# Substitutions in a minibinder against a cyanobacterial L,D-TPase domain

The target was an L,D-TPase catalytic domain-containing protein from Cyanophyceae.

Target sequence: MKPKSIITKKALNELYLKPNEKIHLVIRLSDRRVYVYQQDQLKTTYPIAIGREGWETPTGTHKVIQKIPNPSWKHPFTGEIIPPGPENPLGERWIGFWTDGTNYIGFHGTPNEETVGQAVSHGCVRMLNQDVLALFEKVGIGTTVVVEP

Starting binder: MYKKIEEDVEIYEADTEKEAKKIMKELAKWYKDELKKKYKKVKVEVKYYEDIDDINYLVVATDKNRLVNVLIFPRKRGDKYYVIVDEDYYER

Backbone model:
């Protein structure tokens, strides 16, 4: 049975949030960068590796749906689980912002920081480990993530 | 490629963190059941995640043409807790 809702108020959520929680992210694929805005002011930016041709990060407006420190990684074809550590393809943090129920797309670190700034990932957004650590502390569940061409 | 066709936000109030977590769990179950009723051939999964300061449920419903994401997460303001339900509907 559905819990009793008090009211449906889109504007209420925006009116009662503290200003510091008005962070939103813009991934500009053409720049290979993510831009961090607070209260509509650009505060910082990070280089990213994005999806290669045929494996593009989905454009549009999304929201952070997952935050996982020290993630395990499941190989998409074999099902093998790689625990957290230096060999893990996700590096030190995972920030998911899209899924179709089977595939997940998000920001993550990397064991191979040489590739950041290139279009070489499979739809996910790869970042330097220090950068994804910093981003992880700035965002929360529900943070807006806009993906632009 | 999926295109978002509808979105909505609902807000629930709770007096305690325990009450908020109970509401979140009840909503996740309710959305799972209702989305299966509403859409004939949908697969519905409920995902729960908890980190130190971030918890949420994600209800994902999919079929051939349709994707629904329902994100359920808490916010504390003063002495009150709020449960936010963020619904996104997609088609392809």
């Amino acid at each position: 049975m559905k819990p009793k809702s008090i009211i449906t108020k889109k504007a209420l959520n925006e009116l009662y949030l503290k200003p510091n929680e008005k962070i939103h992210l813009v991934i500009r694929l053409s720049d290979r960068r993510v831009y961090v805005y607070q209260q509509d002011q650009l505060k910082t930016t990070y280089p990213i590796a994005i999806g290669r041709e045929g494996w593009e990060t989905p454009t549009g407006t999304h929201k952070v749906i997952q935050k996982i420190p020290n993630p395990s990684w499941k190989h998409p074809f074999t099902g093998e689980i790689i625990p957290p550590g230096p060999e893990n393809p996700l590096g030190e943090r995972w920030i998911g912002f899209w899924t179709d129920g089977t595939n997940y797309i998000g920001f993550h670190g990397t064991p191979n920081e040489e590739t950041v700034g290139q279009a070489v990932s499979h739809g996910c957004v790869r970042m330097l480990n220090q950068d994804v650590l910093a981003l992880f502390e700035k965002v929360g569940i529900g943070t807006t993530v806009v993906v632009e061409p | 490629m999926y295109k978002k066709i509808e979105e909505d936000v609902e807000i629930y109030e709770a007096d305690t963190e325990k009450e908020a977590k109970k509401i979140m769990k009840e909503l996740a179950k309710w959305y799972k059941d209702e989305l299966k009723k509403k859409y004939k051939k949908v697969k519905v999964e409920v995902k729960y995640y908890e980190d130190i300061d971030d918890i949420n449920y994600l209800v994902v419903a999919t079929d051939k043409n349709r994707l629904v994401n329902v994100l359920i997460f808490p916010r504390k303001r003063g002495d009150k807790y709020y449960v936010i339900v963020d619904e996104d509907y997609y088609e392809r």

All structures and outcomes here were computed, and none was checked by experiment.

## Candidate 1: M1Q and N69I

Predicted affinity rose sharply with M1Q and N69I. On the binder's fourth strand, Asn69 had only grazed the target's Thr99, whereas the branched, nonpolar Ile69 packed against it. Position 1 made no steady contact either way, so position 69 was the likelier cause. Both substitutions entered the running best.

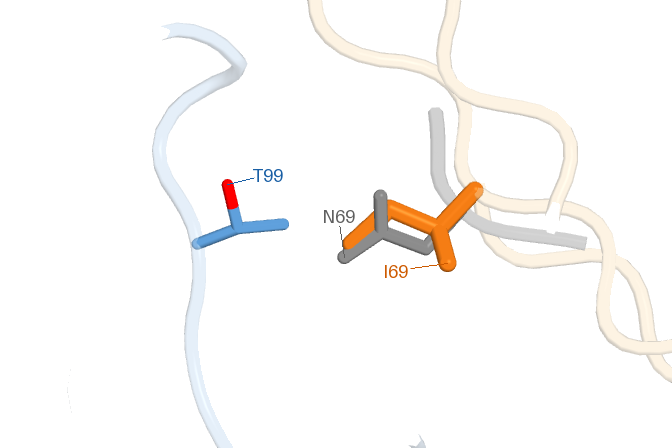
N69I beside the target's Thr99, with the old side chain gray, the new one orange and target residues blue. In every panel, a dashed line is a polar contact in that particular model; the text follows the consensus of the predictions, so the two can differ.

## Candidate 2: Y49D, D51M and I69N

Y49D, D51M and I69N lowered predicted affinity greatly, leaving no reliable pose. The binder's Tyr49 had hydrogen-bonded to the target's Gln66 and packed on Ile68, a span probably beyond a short aspartate. Binder Asp51 had rested on target Phe136, and position 69 reverted too, so the blame could not be divided.

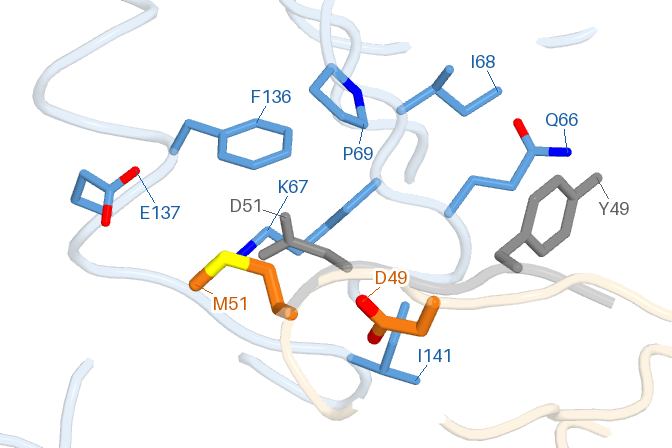
Y49D and D51M near the target's Gln66, Ile68 and Phe136.

## Candidate 3: Y31I, L71E and F73Y

Y31I, L71E and F73Y brought a steep fall in predicted affinity. No convincing complex emerged. The binder's Leu71 had packed on the target's Ile65 and Ile141, with binder Phe73 also on Ile141. Putting a carboxylate and a hydroxyl against this nonpolar patch plausibly cost more than replacing the binder's peripheral Tyr31.

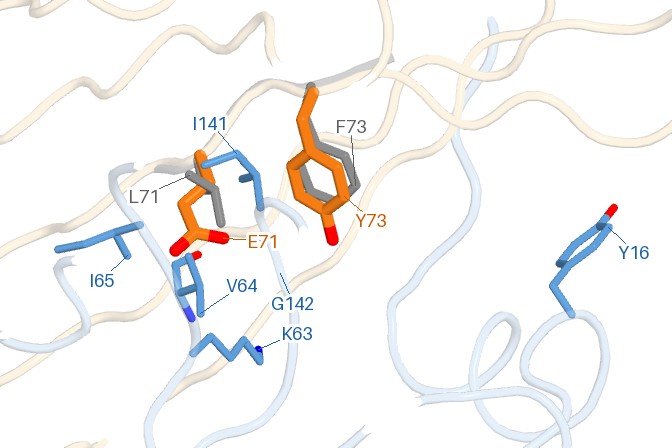
L71E and F73Y with the target's Ile65 and Ile141.

## Candidate 4: D53V and V68K

With D53V and V68K, predicted affinity fell. Neither position held a steady target contact before or after. The binder's Tyr49 traded the target's Gln66 and Ile68 for Ile141, suggesting an indirect effect, but the contacts offered no clear cause.

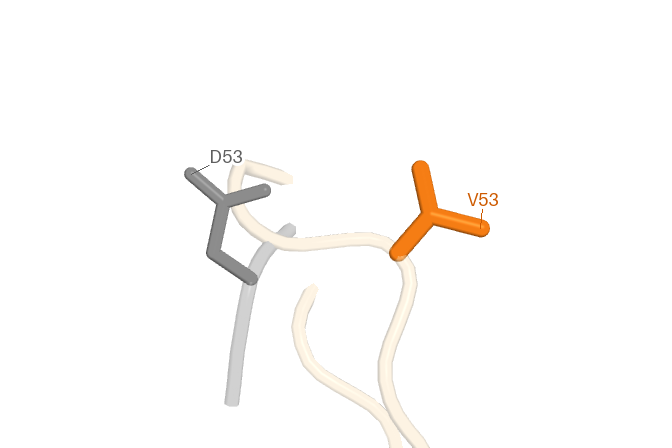
D53V, with the old binder laid onto the new pose and no target residue near enough to draw.

## Candidate 5: Y12F and R77L

Y12F and R77L left predicted affinity about level. The binder's Phe12 kept the tyrosine's packing on target Ser5 and added Lys2. Binder Leu77 exchanged the arginine's hydrogen bond to the backbone of target Leu17 for packing on Leu15. Neither lost polar group seemed essential, and the running best stood.

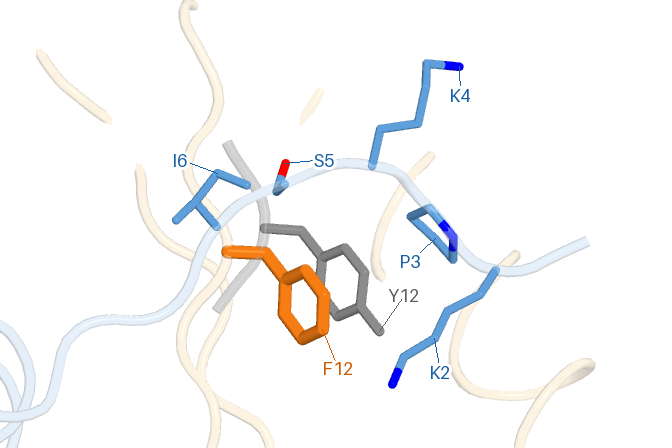
Y12F beside the target's Lys2 and Ser5.

## Candidate 6: E10P, E26N and R77E

Predicted affinity dropped heavily after E10P, E26N and R77E. Proline removed the salt bridge from binder Glu10 to target Lys2 and may have distorted the first strand, since it lacks a backbone NH. Binder Asn26 lost a faint contact with target Pro3, while binder Glu77 gave up the bond to target Leu17 and lay against nonpolar Leu15.

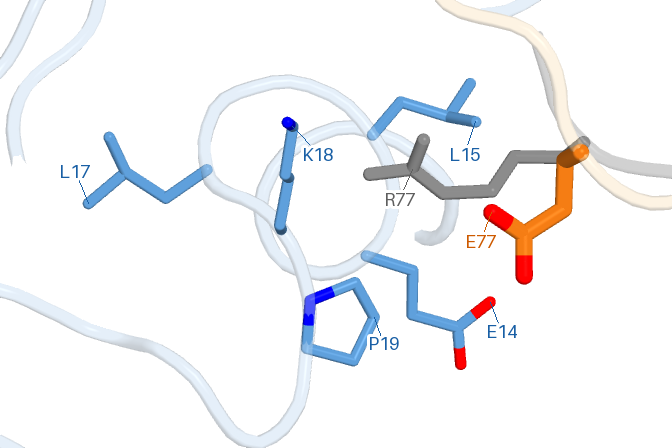
R77E near the target's Leu15 and Leu17.

## Candidate 7: D54N, Y82W and D88E

D54N, Y82W and D88E cut predicted affinity severely, and the binder could not be placed with confidence. Its Asp54 and Asp88 had formed salt bridges with the target's Lys67 and Lys63, respectively; one substitution removed the charge and the other lengthened the side chain. Tryptophan also added bulk where binder Tyr82 had met target Leu15. Any of these could have mattered.

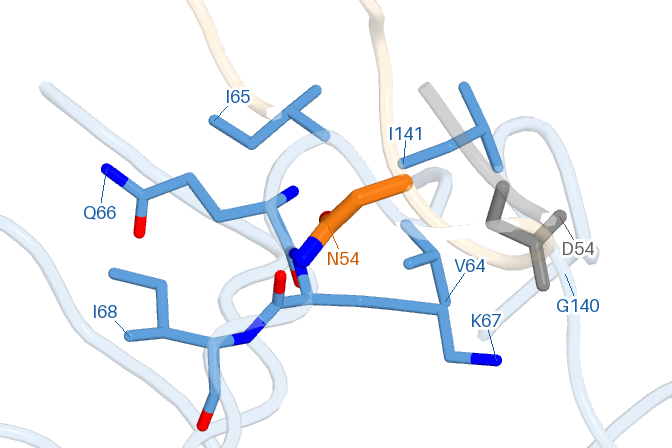
D54N near the target's Lys67, with the variant laid onto the earlier pose.

## Candidate 8: Y31D and K47Y

Predicted affinity hardly moved with Y31D and K47Y. The binder's Tyr47 took over Tyr49's hydrogen bond to target Gln66 and its packing on Ile68, while Tyr49 shifted to the target's Pro69 and Phe136. This looked like an even exchange. Binder Asp31 lost only a glancing contact with target Lys2. Neither substitution was kept.

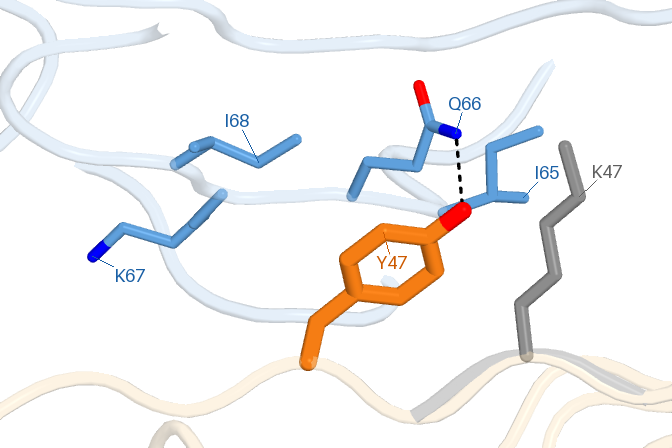
K47Y by the target's Gln66 and Ile68, with the old binder laid onto the new pose.

## Candidate 9: I69Y and R75W

I69Y and R75W sent predicted affinity far down. The binder's Tyr69 still packed on target Thr99, bonded to its backbone and reached Ile65. Binder Trp75 traded the arginine's hydrogen bond to the backbone of target Ile141 for packing on Leu15 and Tyr16. These contacts did not explain the fall, though the large rings may have fitted poorly.

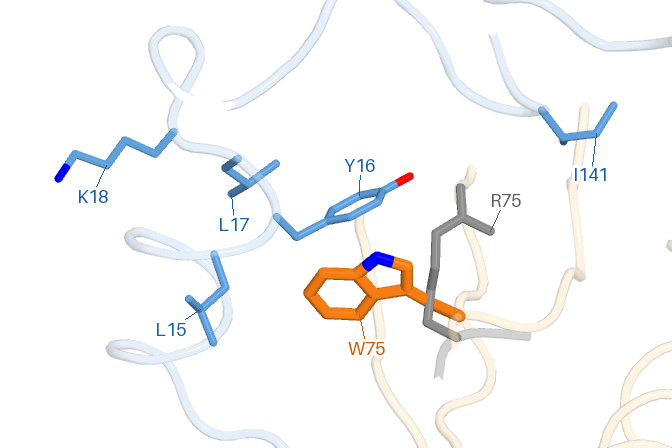
R75W among the target's Leu15, Tyr16 and Ile141.

## Candidate 10: N56S and L58F

A large loss of predicted affinity followed N56S and L58F, with no trustworthy pose remaining. On the binder's third strand, Asn56 had hydrogen-bonded to the backbone of target Ile65, and Leu58 had packed on that same residue. Serine may have been too short for the bond, or phenylalanine too bulky for the space.

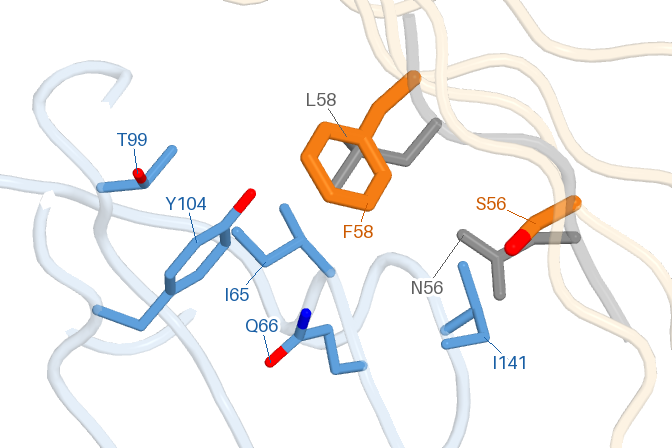
N56S and L58F near the target's Ile65 and Ile141.

## Candidate 11: K47H and R75A

Predicted affinity was much lower with K47H and R75A. The binder's Ala75 lost the bond to target Ile141 and put nothing in its place. Binder His47 packed on target Gln66 as Tyr49 left Gln66 and Ile68. Unlike Tyr47 earlier, histidine did not restore the Gln66 hydrogen bond, which may have contributed.

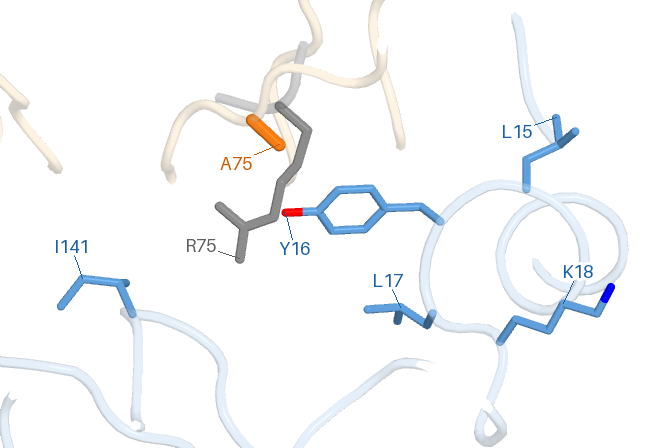
R75A near the target's Tyr16 and Ile141.

## Candidate 12: D51E, D54E and Y82D

D51E, D54E and Y82D drove predicted affinity down sharply. The binder's Glu51 left target Phe136 and sat near the like-charged Glu137. Binder Glu54 lost the salt bridge to target Lys67 despite keeping its charge, hinting that length mattered in this loop. Binder Asp82 made none of the tyrosine's contact with target Leu15.

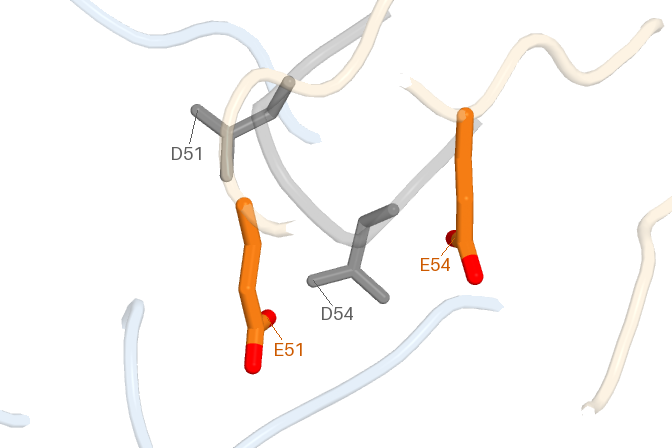
D51E and D54E, with the old binder laid onto the new pose and no target residue within drawing range.

## Candidate 13: K43M and R77Q

K43M and R77Q reduced predicted affinity. The binder's Met43 only brushed target Gly101 and Tyr104, and binder Gln77 swapped the bond to target Leu17 for a light touch on Leu15. Leu77 had lost that bond without a net cost, so binder Tyr49's weakened hold on target Gln66 and Ile68 was another possible cause.

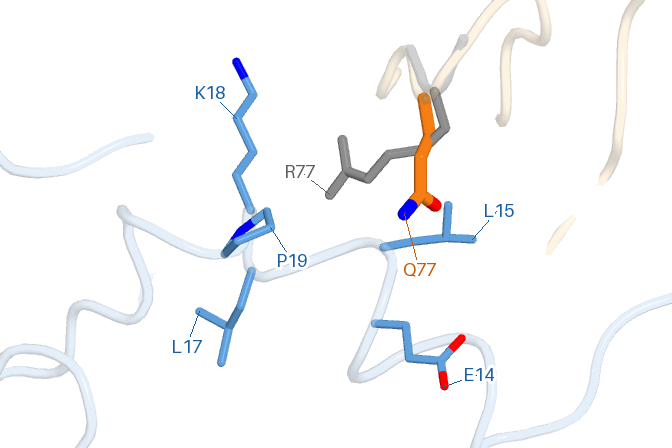
R77Q beside the target's Leu15 and Leu17.

## Candidate 14: E26H and R75L

Predicted affinity held roughly steady under E26H and R75L. On the binder's helix, His26 bonded to the backbone of target Met1 and packed on Pro3. Binder Leu75 gave up the bond to target Ile141 but packed on Leu15 and Tyr16. Gains and losses may have cancelled, and the running best was unchanged.

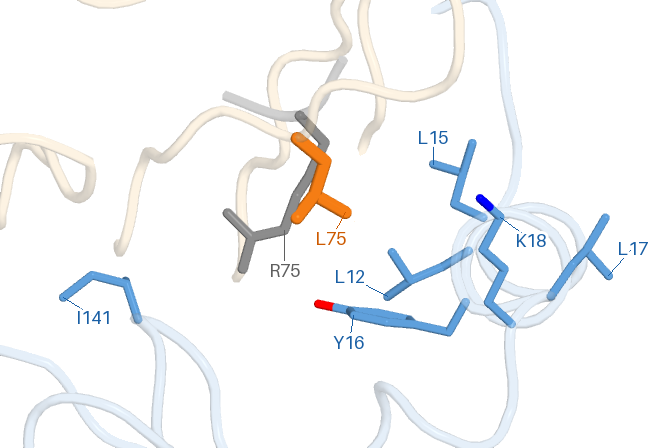
R75L among the target's Leu15, Tyr16 and Ile141.

## Candidate 15: I55N, R77K and D86S

I55N, R77K and D86S raised predicted affinity. The binder's Ser86 replaced a salt bridge to target Lys63 with a hydrogen bond, perhaps sufficient because binder Asp88 already paired with that lysine. Binder Lys77 made no steady contact, and position 55 still only skimmed target Ile141. The binder's Asp54 and Leu58 gained packing on target Ile141 and Tyr104, respectively. No substitution could be credited alone, and all three joined the running best.

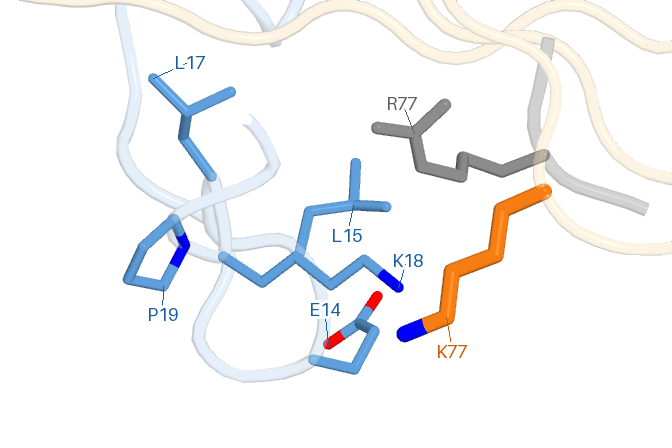
R77K near the target's Leu17 and Lys18.

## Candidate 16: N56Q and L71M

Predicted affinity fell a long way with N56Q and L71M. Both new residues kept their predecessors' contacts with target Ile65 and Ile141, so those did not account for it. The longer side chains may have shifted the binder, whose Asp54 and Leu58 lost packing on target Lys67 and Tyr104, respectively.

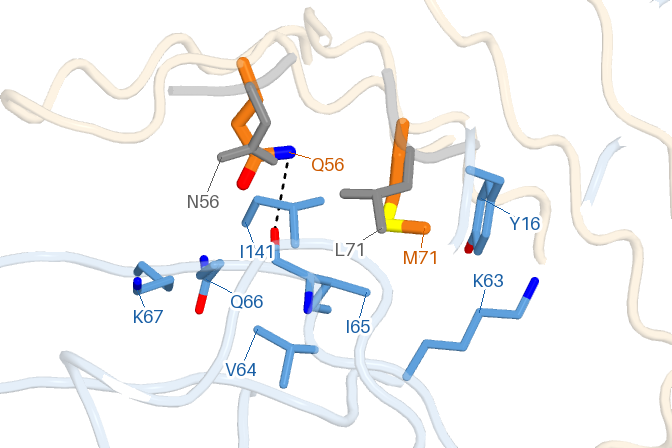
N56Q and L71M by the target's Ile65 and Ile141.

## Candidate 17: N56V and E87N

N56V and E87N produced a fall in predicted affinity. The binder's Val56 still packed on target Ile141, but its nonpolar side chain could not hydrogen-bond to the Ile65 backbone. Position 87 had no steady contact either way, making the lost bond the likelier explanation.

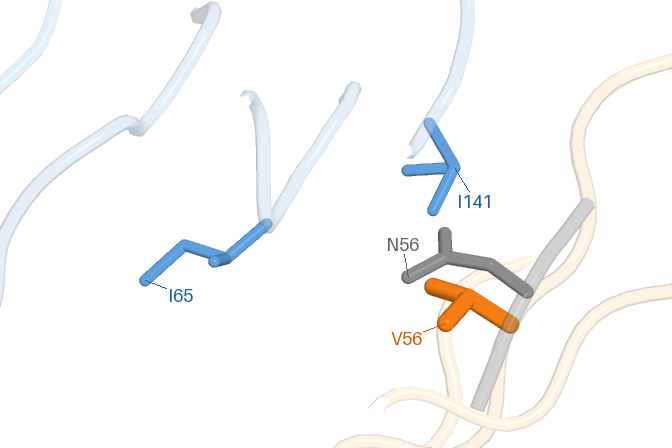
N56V with the target's Ile65 and Ile141.

## Candidate 18: Y2F, L58Y and L71F

Y2F, L58Y and L71F made predicted affinity plunge and left the pose uncertain. The binder's Leu58 and Leu71 had both packed on target Ile65, where aromatic rings probably caused crowding. Binder Tyr2, which had rested on target Trp98, lost only its hydroxyl.

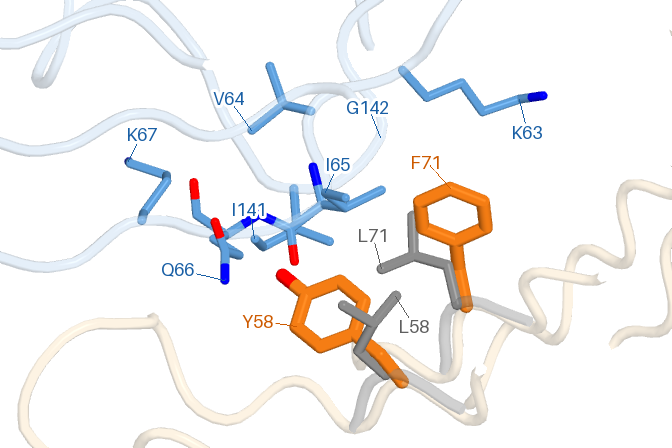
L58Y and L71F near the target's Ile65 and Ile141, with the variant laid onto the earlier pose.

## The final design

Candidate 15 was the best overall, carrying M1Q, I55N, N69I, R77K and D86S. Its modelled interface was confident, and its predicted affinity was far above that of the start.

Final binder: QYKKIEEDVEIYEADTEKEAKKIMKELAKWYKDELKKKYKKVKVEVKYYEDIDDNNYLVVATDKNRLVIVLIFPRKKGDKYYVIVSEDYYER

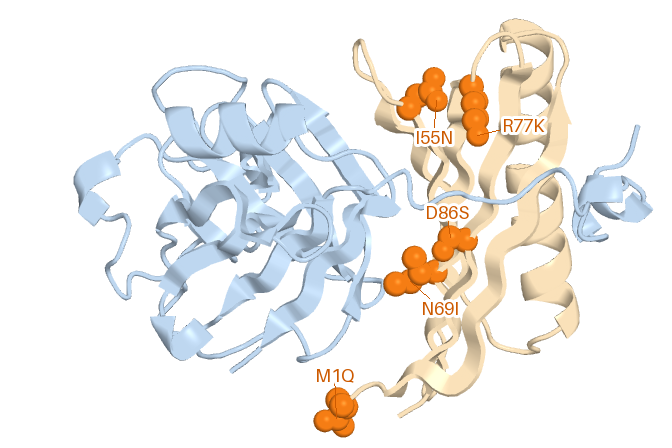
The final complex, with the target pale blue, the binder pale orange and side chains that differ from the start as orange spheres.

## What the predictions favored

Because substitutions came in groups, these preferences were inferences. The predictions favored a close nonpolar fit: binder Leu58, Leu71 and Phe73 over the target's Ile65 and Ile141 patch, and binder Ile69 against target Trp98 and Thr99.

Around that patch, they favored well-matched polar groups. Binder Asn56 bonded to the target's Ile65 backbone, and a tyrosine at 49, or alternatively 47, engaged target Gln66 and Ile68. Binder Asp54 paired with target Lys67, while binder Ser86 and Asp88 shared target Lys63. Binder positions 12, 75 and 77 accepted some changes, though with mixed results at the last two.

The predictions argued against larger side chains at binder positions 58, 69 and 71, a charge at 71, any tested replacement of Asn56 or Asp54, and a longer acid at 51 near the target's Glu137.